User: The target is a carboxypeptidase regulatory-like domain-containing protein from Micrococcaceae: MISGPEDVTMAVWGANGPIEIGANLTVRVGALSRRGESLVGRTVRVVESGGKEVARGALGEEAWPGTALLWTTIVVPVPSEPGLHSWEAHVDASTLAFSIAAVPVPAHALRVLMINTTNLENTPLPGVHVRAGHYAATTDETGRAELSVPKGTHTLHAWKQGYGRVATTMEVHADVEISLATEVLADKDPQYVREHWL

The starting design is a 78-residue minibinder: SEEKYKKLLIDLLKAYKIQADTVMNSISSEKEEKEFLGKFDVKEFLKVFKEAEKYFSLEEIKEEVDLDNILEIIIYNR

Folding the sequences together gives this model.
């Protein structure tokens, strides 16, 4: 039996990556009753950091593909203050925090090549999540990702499950290309995590 | 019914997978990493996961739900 103080489990889609100030953001909120009860038509409220409701909607009759989460689309205004904002979705007494990154318009390309050096083989590494501040991309099958970032100092982070995390700081004053390397680490292997943490 | 309960457990794990994906896609800096990872409720996930293990093997769960980002959050929070 699943027990807890909250009767509704939620998920939020569409709040990924930076959103330009002056735009609206479309998010999707999904919900599933831990008691198996119907949530059709249940009100979803979106609440900003200070507790003010900024939008609301009602859960539909359709589940999100591949899930049992009934969902709705909610359009929210992007906060005018630059930076990271922690907002909440509410259904009944249950809440789920999520983040909105409000940013100015980016100016320059930051092109990243990820190299897998495992076993001294220097091969492209696809599927690496690459971030510079609020800007993000994932490397393609050639090991490349491109971020659009404003000028200034950025710390670039790269991660992929099972590999060592890499970070580097750089100044961006024009389009930039950079190569980063990583390798497989045994202690981040999913089998190791299952055996020690799950 | 047991079949309805088993389906509910899988559906709940799918919701946590989406939460973890959102968290991992929001990590933006070392300064903010701990704050972001804290938005994923590992304790509540583990309650559902351990209940699901009463009815499913890990392989059966992984066939239904991609746990990669959840596992990364757990590892990163060590």
């Amino acid at each position: 039996m699943i027990s807890g103080p909250e009767d509704v489990t939620m998920a939020v889609w569409g709040a990924n990556g930076p959103i330009e100030i002056g735009a609206n953001l479309t998010v999707r909120v999904g919900a599933l009753s831990r008691r198996g009860e119907s949530l059709v038509g249940r009100t979803v409220r979106v609440v900003e950091s200070g507790g003010k409701e900024v939008a609301r909607g009602a859960l539909g009759e359709e589940a999100w593909p591949g899930t049992a989460l009934l969902w709705t689309t909610i359009v929210v205004p992007v906060p005018s203050e630059p930076g990271l904002h922690s907002w909440e979705a509410h259904v009944d007494a249950s809440t789920l925090a999520f983040s909105i990154a409000a940013v100015p318009v980016p100016a320059h390309a930051l092109r990243v090549l990820m190299i897998n050096t495992t076993n001294l083989e220097n091969t492209p590494l696809p599927g690496v999540h690459v971030r510079a501040g609020h800007y993000a991309a994932t490397t393609d099958e050639t090991g490349r990702a491109e971020l659009s970032v404003p000028k200034g100092t950025h710390t670039l982070h790269a991660w992929k499950q099972g590999y060592g995390r890499v970070a580097t700081t750089m100044e961006v004053h024009a389009d930039v290309e950079i190569s980063l390397a990583t390798e497989v680490l045994a202690d981040k292997d999913p089998q190791y995590v299952r055996e020690h943490w799950l | 019914s047991e079949e309805k309960y088993k389906k509910l457990l899988i559906d709940l794990l799918k919701a946590y997978k989406i939460q973890a994906d959102t968290v991992m896609n929001s990590i933006s800096s070392e300064k903010e990493e701990k704050e972001f990872l804290g938005k994923f409720d590992v304790k509540e996930f583990l309650k559902v996961f351990k209940e699901a293990e009463k009815y499913f093997s890990l392989e059966e769960i992984k066939e239904e739900v991609d746990l990669d980002n959840i596992l990364e959050i757990i590892i990163y929070n060590r």

Where does it sit?

Model: Binder helix 1 lies across target strands carrying T9 to W13, L32 and L96. The following loop reaches target R131 to H134, and helix 2 meets target L84 and S99. Every structure and binding outcome here is computed, not measured.

User: Each variant puts substitutions into the parent, the best binder so far. D11 in helix 1 rests against target A68. Is binding better after D11->W, or not?

Model: Not. It is predicted to be far worse. No reliable pose emerges; the bulky indole may not fit beside that target loop.

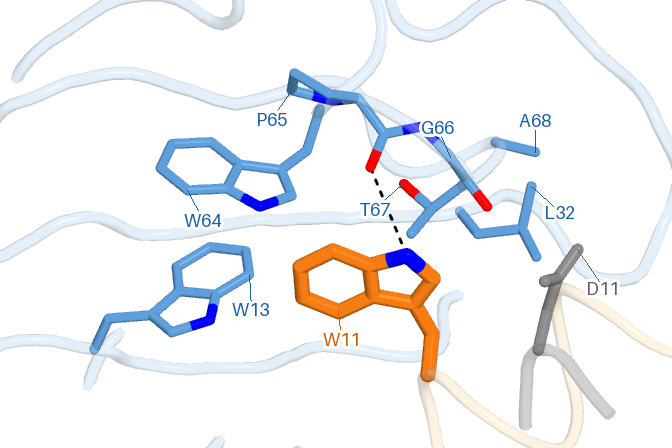
D11->W near target T67 and A68, with the old side chain gray, the new one orange and target residues blue. Each close-up shows one of several predicted models, with close polar atoms joined by dashes; some don't hold up in repeat predictions, and the text doesn't count them.

User: Q19 hydrogen-bonds to target M10's backbone and touches L96. E32 meets target L84, F45 grazes target L198, and L71 contacts target V193 and L198. How do Q19->R, E32->D, F45->H and L71->Y change affinity?

Model: Predicted affinity stays about level, so the parent stays. R19 keeps glutamine's contacts, the other three have no stable ones, and the pose shifts. New contacts from binder K47 to target I2 and S3 may offset the losses.

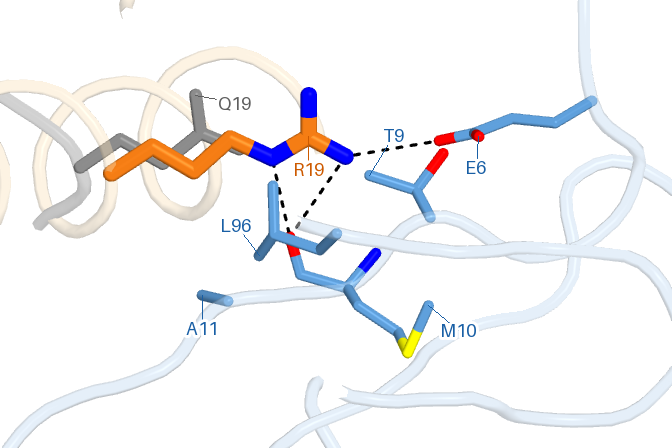
Q19->R beside target M10 and L96.

User: M24's backbone bonds to target R131, and the residue touches target W159; L58 meets target R194. How should the M24->F, L58->Y variant rank against the parent?

Model: About level in the predictions, and it is not kept. F24 only brushes target R131, and Y58 has no lasting contact, suggesting that neither original side chain is essential.

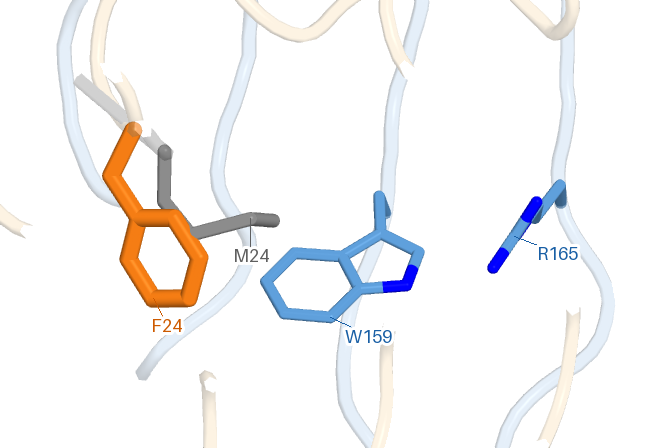
M24->F with target W159 and R165.

User: E33 in helix 2 has no stable target contact. Does E33->T hurt binding?

Model: No, predicted binding is essentially unchanged, and E33 stays. Threonine finds no partner either, which probably explains the indifference.

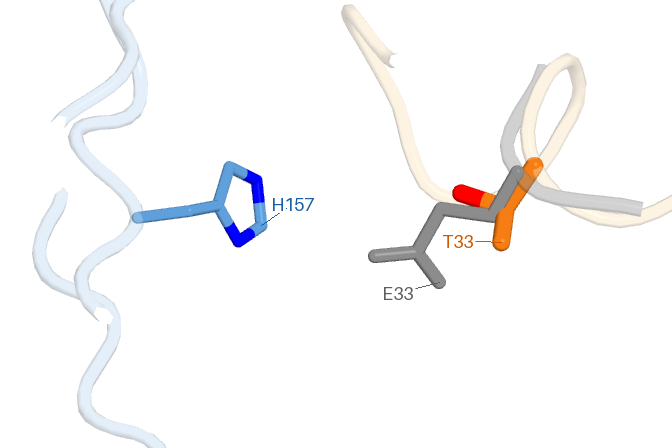
E33->T with target H157.

User: D11 touches target A68, L12 target T9 and L32, S28 target G133 and H134, and L58 target R194. Is binding better after D11->E, L12->K, S28->N and L58->V?

Model: No, it is predicted to be much worse, with no dependable pose. Burying lysine's charge against target L32 is a plausible cause, though no substitution is isolated.

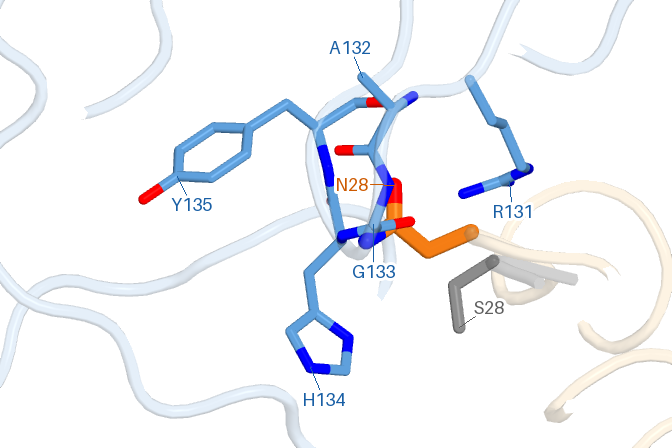
S28->N laid onto the parent's pose, near target G133 and H134.

User: I18 in helix 1 lies against target A11 and W13. How does I18->K change affinity?

Model: It lowers predicted affinity sharply. The binder cannot be placed with confidence, probably because this nonpolar patch cannot compensate for stripping water from a charged amine.

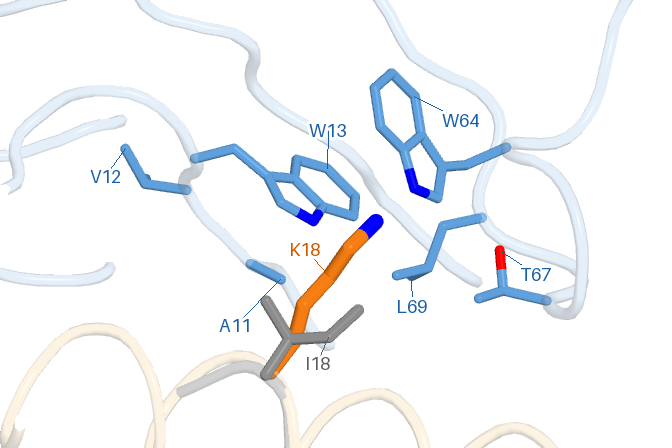
I18->K laid onto the parent's pose, beside target A11 and W13.

User: S26, at the end of helix 1, grazes target R131. How should S26->N rank?

Model: Above the parent in predicted binding, so it becomes the new parent. N26 hydrogen-bonds to the backbone of target A15 and G17, while binder S28 loses target G133. The longer amide probably reaches groups that serine cannot.

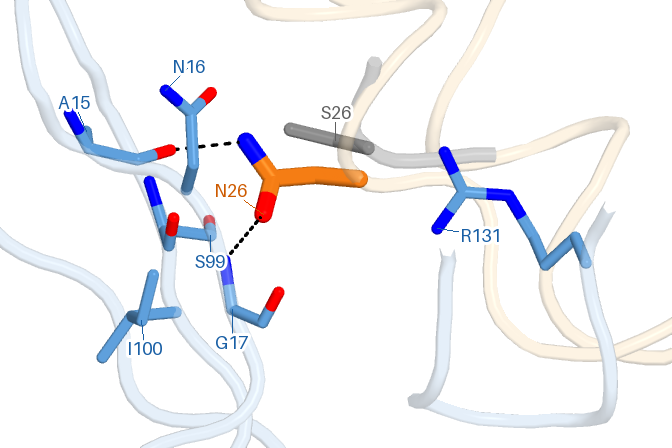
S26->N with target A15, G17 and R131.

User: Loop residues S29 and L67 lack steady target contacts. Do S29->N and L67->I hurt binding?

Model: No, they are predicted to help, and both carry forward. N29 brushes target G133 and H134, I67 has no stable partner, and binder E44 now lies near the like-charged target E6. These contacts do not explain the gain.

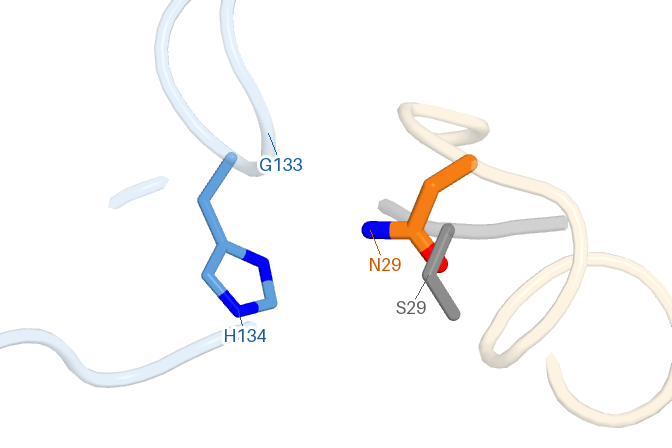
S29->N near target G133 and H134.

User: Y5 bonds to target M1's backbone, and loop residue I27 lightly touches target R131. Is binding better after Y5->R and I27->V, or not?

Model: Not. The prediction is far worse. R5 loses that bond, while V27's backbone bonds to target R131. The pose shifts: binder N26 gains bonds to target S99, but Y16 loses target T9 and E32 loses target H134. Those losses may outweigh the gains.

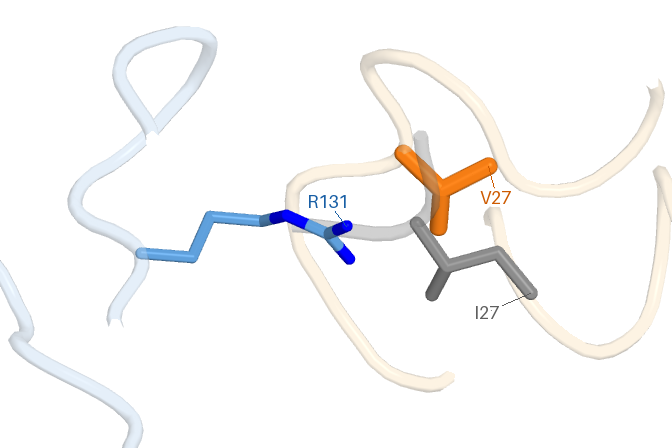
I27->V beside target R131.

User: L8 and L12 share target L32, with L12 also meeting target T9 and R34. S28 skims target R131, G133 and H134; E32 touches target L84 and bonds to H134. How do L8->K, L12->G, S28->L and E32->L change affinity?

Model: Expected affinity falls steeply, with no trustworthy pose. Losing both helix 1 leucines probably removes nonpolar packing, and glycine may loosen the helix, but any of the four could contribute.

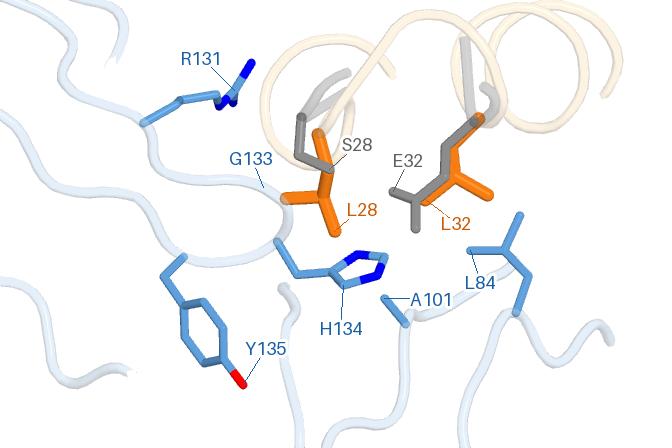
S28->L and E32->L laid onto the parent's pose, near target L84, G133 and H134.

User: Q19 bonds to target M10's backbone and touches L96, while F36 in helix 2 covers target L84, S99 and I100. Where does the Q19->Y, F36->Q variant rank?

Model: Far below the parent in modelled binding, without a credible pose. Tyrosine may crowd the target strand, or glutamine may poorly replace the ring's packing; this variant cannot separate the two.

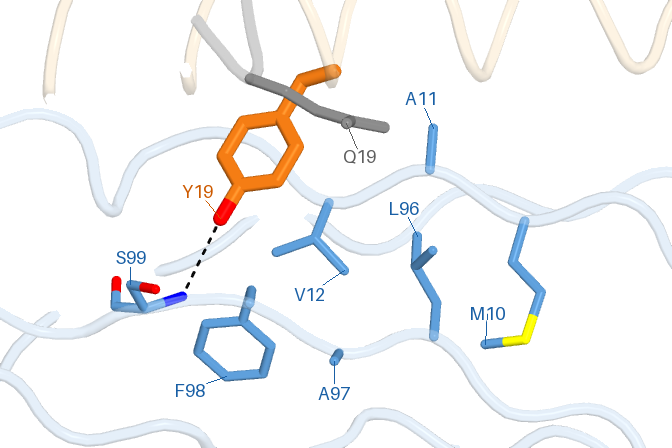
Q19->Y beside target M10 and L96.

User: L12 meets target T9, L32 and R34, and N26 bonds to target A15 and G17. E51 bonds to target M1 and touches I2; E72 forms a salt bridge with target R194. Do L12->Y, N26->W, E51->I and E72->L hurt binding?

Model: Yes, predicted binding suffers badly, and no pose is reliable. The large rings may clash, and the lost polar bonds may add to the cost.

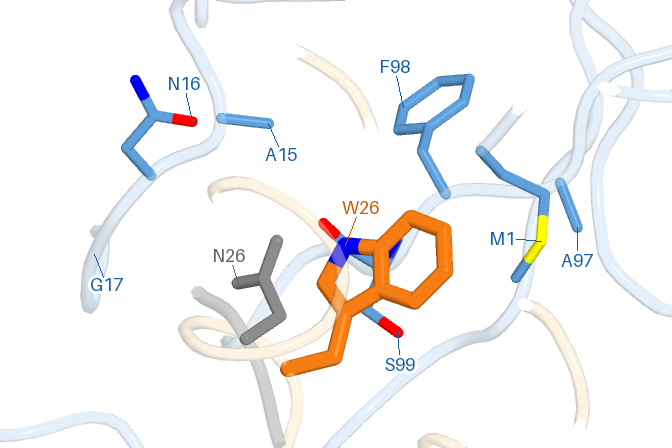
N26->W near target A15, G17 and S99.

User: Y5 bonds to target M1. T22 in helix 1 bonds to target V12's backbone and touches A15. I27 grazes target R131, and Y76 has no stable contact. Is binding better after Y5->R, T22->N, I27->V and Y76->K?

Model: Better, yes, by prediction, and all four carry forward. In a shifted pose, N22 hydrogen-bonds to target N16 and S99, including S99's backbone. V27 skims target L84 and R131, while R5 and K76 lack lasting contacts. Y5->R and I27->V alone fare far worse on this same parent, so the difference lies with the added pair, more plausibly T22->N given its bonds.

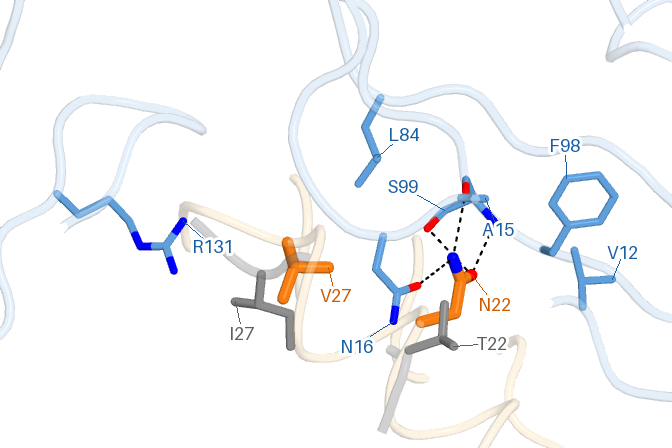
T22->N and I27->V with target N16, S99 and R131.

User: S28 rests on target G133 and H134, and E51 now has no steady partner. How do S28->K and E51->F change affinity?

Model: They greatly lower computed affinity. K28 keeps serine's contacts and F51 reaches target I2, but the pose moves and binder N22 loses bonds to target S99, a likely source of the drop.

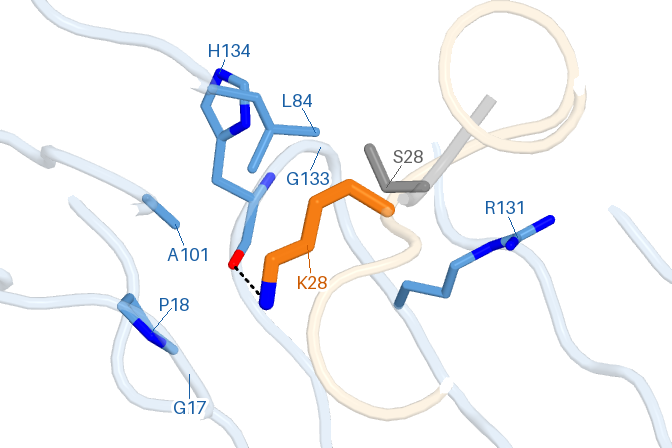
S28->K beside target G133 and H134.

User: V27 only brushes target L84 and R131. How should V27->M rank against the parent?

Model: Below it in the predictions. M27 touches target W159 and bonds through its backbone to target R131. However, the binder shifts, and its N22 loses bonds to target N16 and S99. The added contacts apparently do not repay that loss.

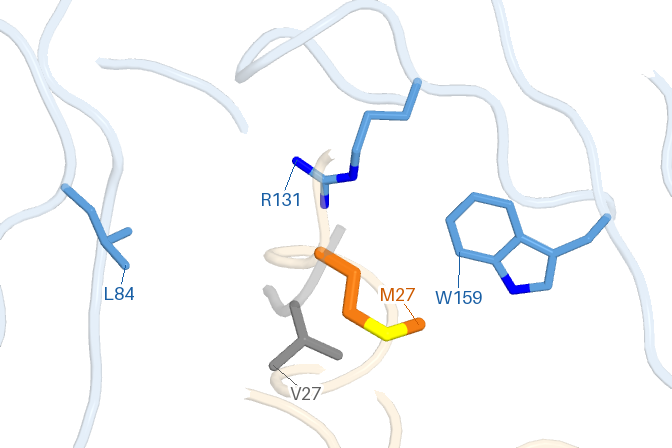
V27->M with target L84, R131 and W159.

User: M24 now lacks a stable contact. N26 bonds to target A15, G17, S99 and H134 and touches L84. Do M24->Y and N26->T hurt binding?

Model: Yes, predicted binding is far weaker. Y24's backbone bonds to target R131. T26 touches target N16 and S99 but keeps only the H134 bond, and binder N22 loses a bond to S99. Short, branched threonine probably cannot span asparagine's partners, though Y24 may share the blame.

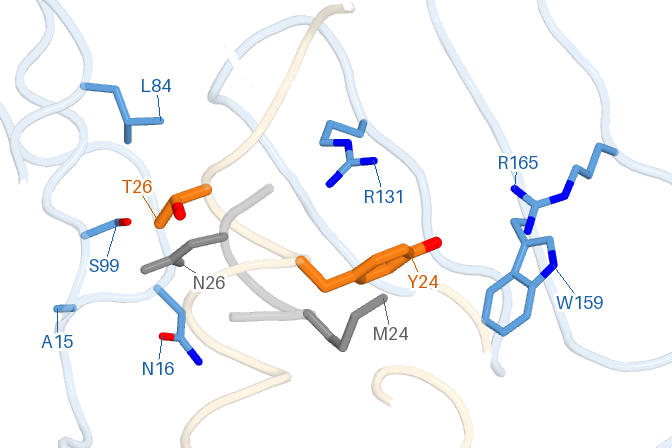
N26->T and M24->Y with target N16, S99 and R131.

User: Which design comes out best?

Model: The one carrying Y5->R, T22->N, S26->N, I27->V, S29->N, L67->I and Y76->K. It has a confidently modelled interface and is predicted to bind far better than the start: SEEKRKKLLIDLLKAYKIQADNVMNNVSNEKEEKEFLGKFDVKEFLKVFKEAEKYFSLEEIKEEVDIDNILEIIIKNR

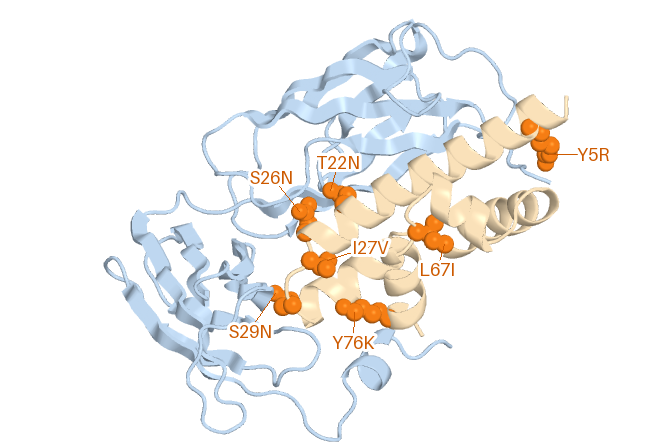
The final complex, with the target pale blue, the binder pale orange and side chains that differ from the start as orange spheres.

User: What does this target want from a binder?

Model: The predictions favor a helix with nonpolar packing along its face and amides near its end. Binder L8 and L12 cover target L32, and I18 covers target A11 and W13. Q19 bonds to target M10's backbone, as arginine also can. Asparagines at binder positions 22 and 26 link the target's A15 to G17 loop with S99, although only N26's benefit is isolated. Alongside, binder S28 meets target G133 and H134, F36 lays a ring on target L84 and S99, and E44 pairs with target R34.

The predictions disfavor tryptophan at binder position 11, lysine at 18 and methionine at 27. Combined substitutions also caution, less directly, against replacing L12, S28, N26 or F36. Extra peripheral contacts appear to be a poor trade when they disturb the asparagines' hydrogen bonds.